Biochemist: The target is a SurA N-terminal domain-containing protein from the Parcubacteria group.

Its sequence is: MGFFSFLFGTGTSSASKIDTVEYQISKQEIERLVSRMKIKSLDAGEEKLIERIIERRRLGDGKISLRQIDEALKKLEFQKSISQYDRKGVMRVFTEYFQNKFG

The starting minibinder is: SEEEEEEEEALEDLLAALLYVKKLAREQGFSEEEAQRRIRRVLRAFAEQGMLKPSMYPEVYEFILNNFGEKYVRVFLEVLAEIEAAQ

Structure prediction before any mutation:
Amino acid sequence: MGFFSFLFGTGTSSASKIDTVEYQISKQEIERLVSRMKIKSLDAGEEKLIERIIERRRLGDGKISLRQIDEALKKLEFQKSISQYDRKGVMRVFTEYFQNKFG
Amino acid sequence: SEEEEEEEEALEDLLAALLYVKKLAREQGFSEEEAQRRIRRVLRAFAEQGMLKPSMYPEVYEFILNNFGEKYVRVFLEVLAEIEAAQ
């Protein structure tokens, strides 16, 4: 819990609630997670683009945060490649994965 | 490098634009001819902006083949031939 969390509290309506902690995740694990999401509105091409954009956002040490994933997915949503509901579904998958593995 | 980051961003943007055409085609029931015309328009627009570079061609080729099929690969190759002829 950081200084900023103290000042603004948890759950503020206008502040981002998306975790900025960077977690280790391999290219192979990203591909596994995305291929197993079972989001009905996404086809294989969309899943591949999601895999690609997340993999490219990994830092040089192989780490990525949920905020970075969300920002990448918001770009795809703005471009209308995925819906808001698709983005939230993908975010739920990665959030659950990080919580289970590192939480 | 900044050049590599710009190129990768252009690739992401192009693939996203192609997926949008695919989504519209599905939702609106585009004829094959209409879908090909829109794919050509996207590819030409990216090329004119300098956002379709030779280093991207293998990935764009595979993406179009897998998501649209061989007829659309021909559209891509036609655009590439037009670019080369204009040089």

All structures and binding outcomes here are computed predictions, and none is an experimental measurement.

What does the first step, L11W/A16L, do to the binder?

Structural biologist: It is predicted to be very harmful. Originally, binder Leu11 rests against target Arg52, while binder Ala16 meets target Gln79 and makes a backbone hydrogen bond to Ser81. The variant cannot be placed reliably on the target. Crowding by either larger side chain is plausible, and the starting design remains the current lead.

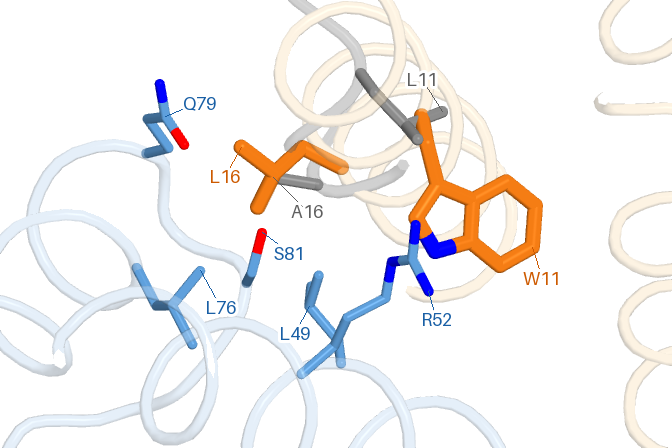
L11W/A16L near target Leu49, Arg52, Gln79 and Ser81, with old side chains gray, new ones orange and target residues blue. Throughout, dashed lines are the polar contacts of just the one model drawn; the text goes by what most predictions agree on, which may be fewer bonds.

Biochemist: What about L15M?

Structural biologist: Predicted affinity is higher, and this becomes the current lead. Leu15, in the binder's first helix, contacts target Leu49. Methionine keeps that contact and also reaches target Arg52, probably because it is longer and more flexible. Binder Glu12 gains contact with target Leu49 but loses its salt bridge to Lys75, and binder Ala16 loses its backbone hydrogen bond.

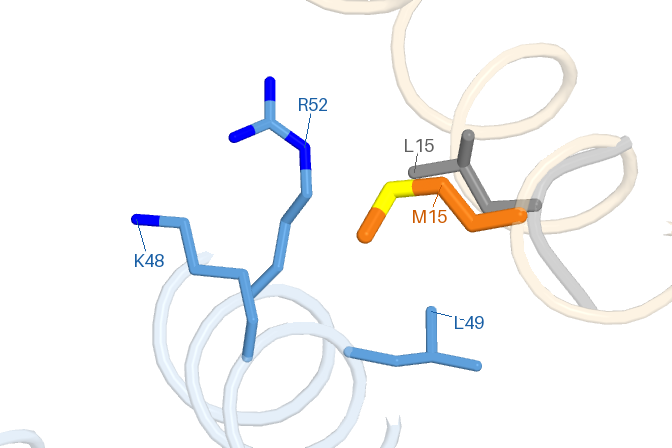
L15M beside target Lys48, Leu49 and Arg52.

Biochemist: And adding R41E/K53H?

Structural biologist: The pair is predicted to be helpful and is carried forward. Binder position 41 lies in the second helix and 53 in a loop. Neither engages the target consistently before or after, so contacts do not explain the gain.

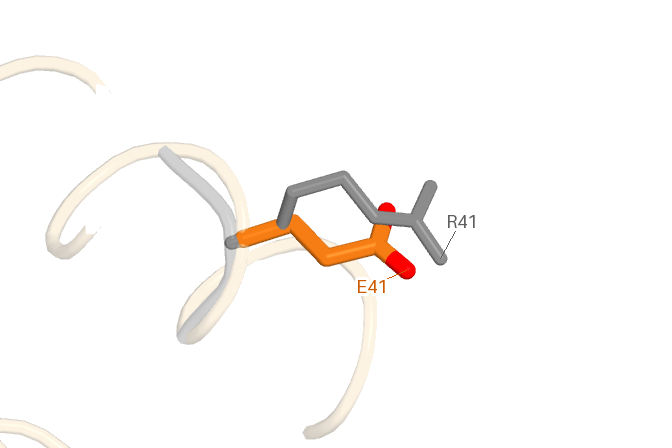
R41E, with no target residue near enough to draw.

Biochemist: How does L11Q/D13Q fare?

Structural biologist: It greatly underperforms the current lead in silico. Binder Gln11 still lies against target Arg52 and adds a hydrogen bond. But binder Asp13 has a salt bridge to target Lys75 and a hydrogen bond to Gln79, whereas its neutral replacement only grazes Gln79. Losing that charge may be the cost, though the replacements are not separated.

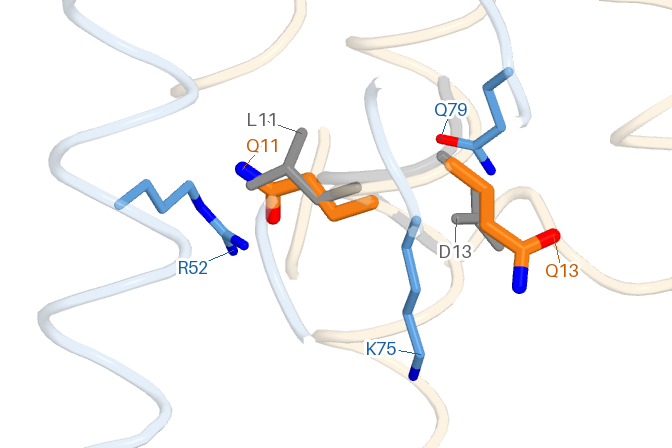
L11Q/D13Q with target Arg52, Lys75 and Gln79.

Biochemist: What happens with M51R/E59D?

Structural biologist: This step is predicted to stabilize the complex, and both replacements join the current lead. Binder loop position 51 has no lasting target contact either way. In the binder's third helix, Asp59 keeps glutamate's salt bridge to target Arg52. A shorter acid might hold it with less loss of freedom, but neither replacement can be credited alone.

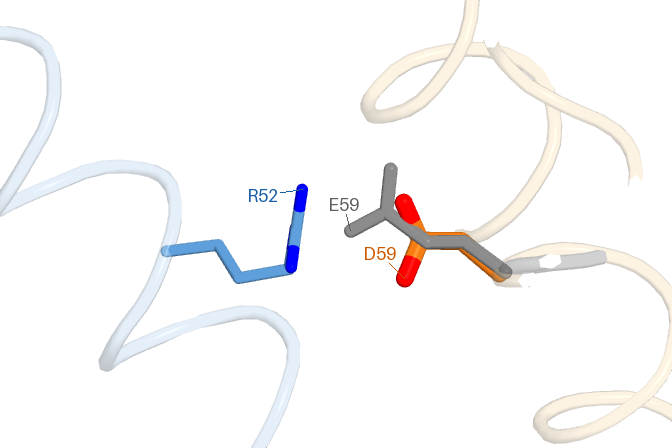
E59D beside target Arg52.

Biochemist: And exchanging the acids with E12D/D13E?

Structural biologist: Predicted affinity is lower, so the pair is dropped. At binder position 12, aspartate keeps the contacts with target Ile53 and Arg56 and bridges to Arg52, but no longer reaches Leu49. Binder Asp59 loses its own bridge to that Arg52. Binder Glu13 still pairs with target Lys75 but lacks the hydrogen bond to Gln79. With charge unchanged, side-chain length seems to matter.

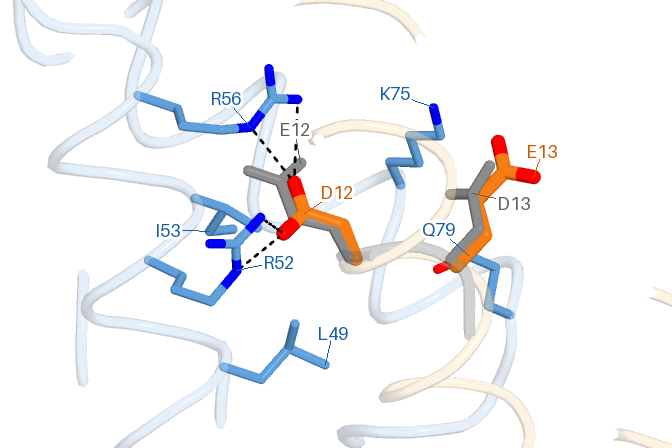
E12D/D13E among target Leu49, Arg52, Ile53, Arg56, Lys75 and Gln79.

Biochemist: What does L19Q/N67M do?

Structural biologist: It is far inferior by the score. Binder Leu19 nestles against target Gly45, Glu46, Leu49 and Ser81. Glutamine hydrogen-bonds to Glu46 but gives up Gly45 and Leu49, suggesting that this patch prefers a nonpolar partner. Binder Met67 also loses asparagine's faint contact with target Gly45 and may share the blame.

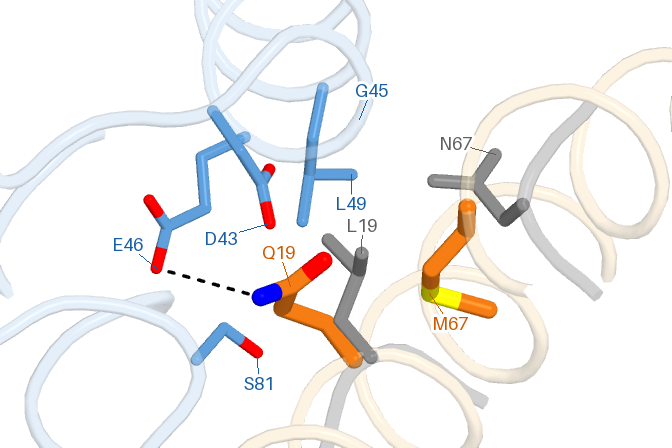
L19Q/N67M near target Gly45, Glu46, Leu49 and Ser81.

Biochemist: How about F30W?

Structural biologist: It is predicted to be harmless but brings no gain, so it is not kept. Neither ring at this binder loop position stays in contact with the target. Binder Arg26 loses its salt bridge to target Asp43 at no apparent cost.

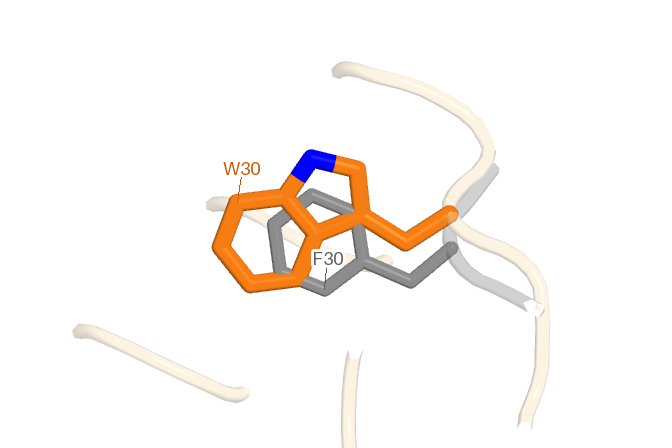
F30W, with no target residue close enough to show.

Biochemist: And E9A/L11W?

Structural biologist: That is predicted to destabilize the complex severely. Binder Trp11 lies against target Leu49 and Arg52, where leucine in the current lead only brushes Arg52. However, binder Met15 loses target Lys48 and Arg52, and binder Ala9 cannot keep glutamate's salt bridge to target Lys75. The missing charge, a ring displacing the methionine, or both could be responsible.

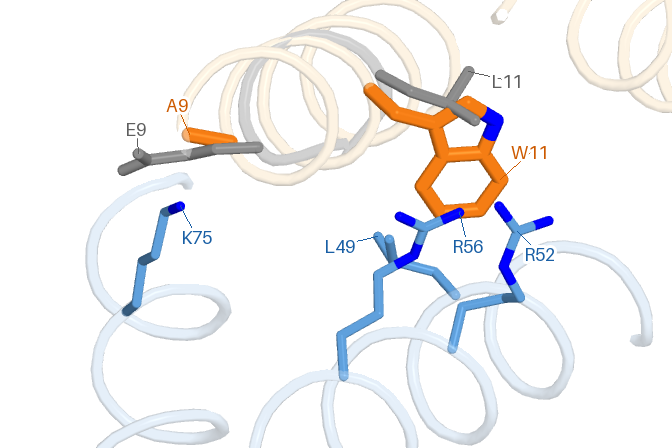
E9A/L11W with target Leu49, Arg52, Arg56 and Lys75.

Biochemist: What comes of E9F/K23Q?

Structural biologist: Predicted affinity is much lower. The salt bridges from binder Glu9 to target Lys75 and from binder Lys23 to target Glu46 disappear. The phenylalanine merely skims target Arg57 and Lys75, and the glutamine hardly reaches target Lys80. Such glancing contacts seem a poor substitute for paired charges.

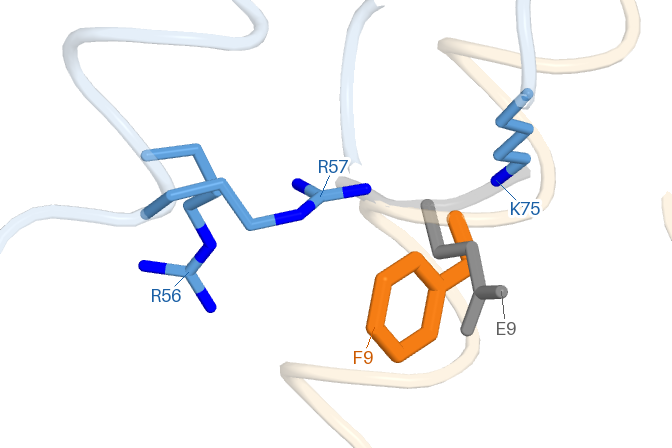
E9F near target Arg56, Arg57 and Lys75.

Biochemist: What about L19K by itself?

Structural biologist: It is predicted to be very harmful. Binder Leu19 covers target Gly45, Glu46, Leu49 and Ser81, but with lysine no dependable bound arrangement emerges. Despite the target's nearby acids, putting a charge into this snug contact probably costs too much in lost hydration.

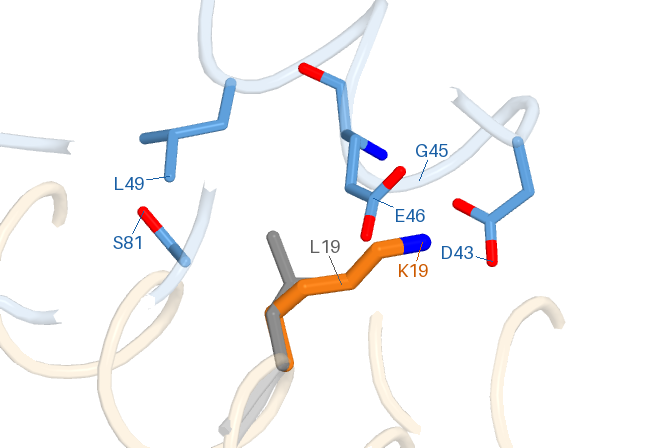
L19K overlaid on the earlier design's pose, with target Asp43, Gly45, Glu46, Leu49 and Ser81.

Biochemist: And M15V/D59Q?

Structural biologist: It underperforms badly in silico. Binder Met15 spans target Lys48, Leu49 and Arg52, while the shorter valine, also a poorer helix former, reaches only Leu49. At binder position 59, the salt bridge to target Arg52 becomes a hydrogen bond, and binder Phe63 loses contact with target Gly45. Either replacement could account for the drop.

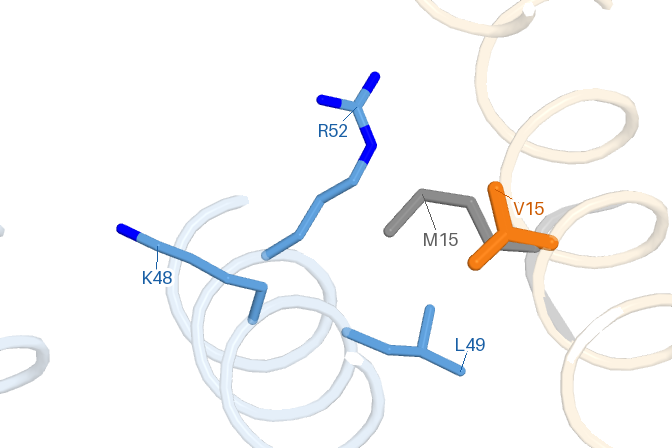
M15V beside target Lys48, Leu49 and Arg52.

Biochemist: How does E8A/R26M compare?

Structural biologist: Predicted affinity is about the same, and the current lead stands. Binder Ala8 still touches target Arg56 but lacks glutamate's bridge to Arg52, and binder Met26 gives up arginine's bridge to target Asp43. These bridges may be dispensable because binder Asp59 and Lys22 pair with the same target residues in the current lead.

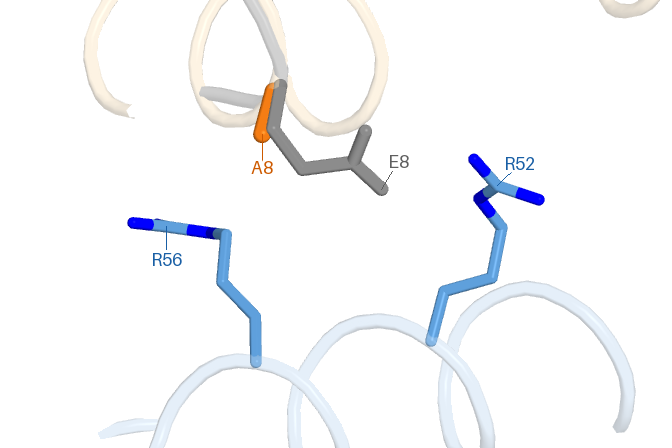
E8A with target Arg52 and Arg56.

Biochemist: What does A45E change?

Structural biologist: It is level by the score and is not adopted. Neither alanine nor glutamate at this site in the binder's second helix makes persistent target contact, which fits the lack of effect.

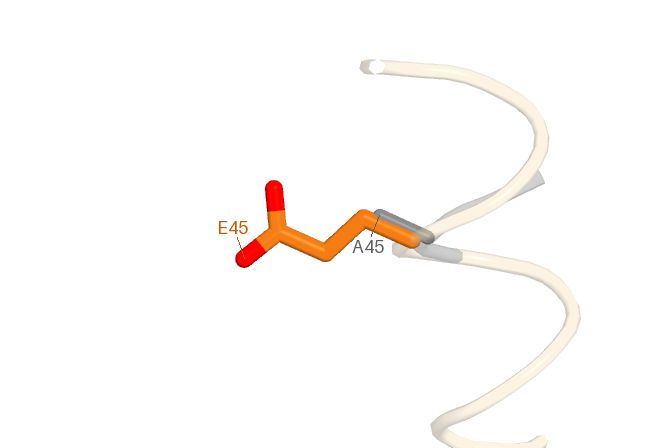
A45E, with no target residue within drawing range.

Biochemist: And E12I/D59E?

Structural biologist: The pair is predicted to be harmless, without displacing the current lead. Binder Ile12 loses glutamate's bridge to target Arg56 and its contact with Leu49, but fits against Arg52, Ile53 and Arg56. Binder Glu59 still pairs with target Arg52, and binder Glu9 gains bridges to target Arg56 and Arg57. Nonpolar contact and rearranged charges may offset the losses.

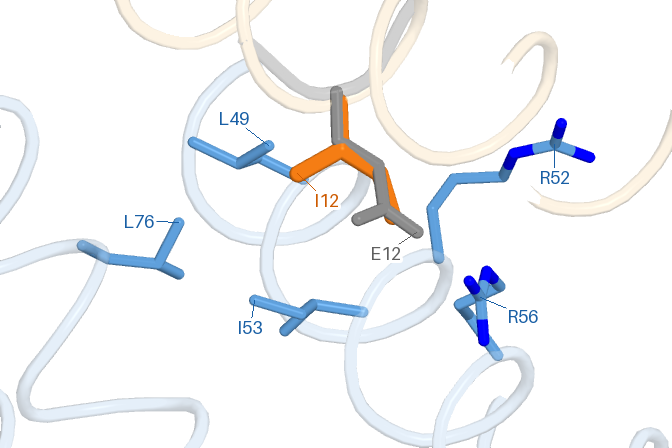
E12I among target Leu49, Arg52, Ile53, Arg56 and Leu76.

Biochemist: What about E5Q?

Structural biologist: It matches the current lead in silico and is not kept. Binder Glu5 forms a salt bridge with target Arg56. Glutamine instead hydrogen-bonds to that arginine and leans against it, apparently an adequate substitute.

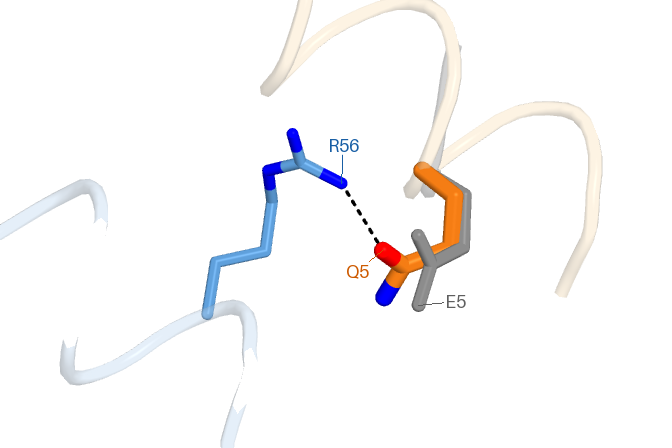
E5Q beside target Arg56.

Biochemist: Which design is best overall?

Structural biologist: The one carrying L15M/R41E/M51R/K53H/E59D. It is far superior to the start by the score, and its interface is predicted with confidence.

Its sequence is: SEEEEEEEEALEDLMAALLYVKKLAREQGFSEEEAQRRIREVLRAFAEQGRLHPSMYPDVYEFILNNFGEKYVRVFLEVLAEIEAAQ

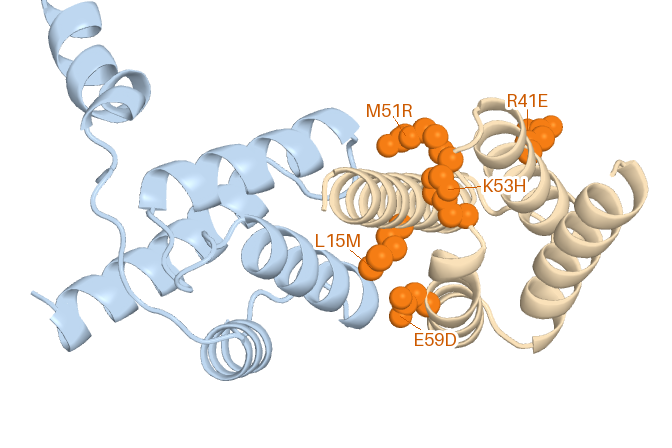
The whole final complex, with the target pale blue, the binder pale orange and side chains that differ from the start as orange spheres.

Biochemist: So what does this target want from a binder?

Structural biologist: The predictions favor a helix with a nonpolar center flanked by complementary charges. The clearest evidence is for binder Met15, reaching across target Lys48, Leu49 and Arg52, and binder Leu19, covering the patch around target Gly45 and Leu49.

On one side, they favor binder Glu9 and Asp13 facing target Lys75, with an acid at binder position 59 facing target Arg52. On the other, binder Lys23 pairs with target Glu46. These preferences are less certain because they come from combined replacements. Binder position 12 appears to accept glutamate or isoleucine against target Ile53 and Arg56, and the charges at binder positions 5, 8 and 26 seem dispensable in the steps tried.

The predictions argue against a charged or polar residue at binder position 19. More tentatively, they disfavor shortening the binder's side chains at 12 or 15, enlarging Ala16, putting tryptophan or glutamine at 11, and removing the acids that face target Lys75.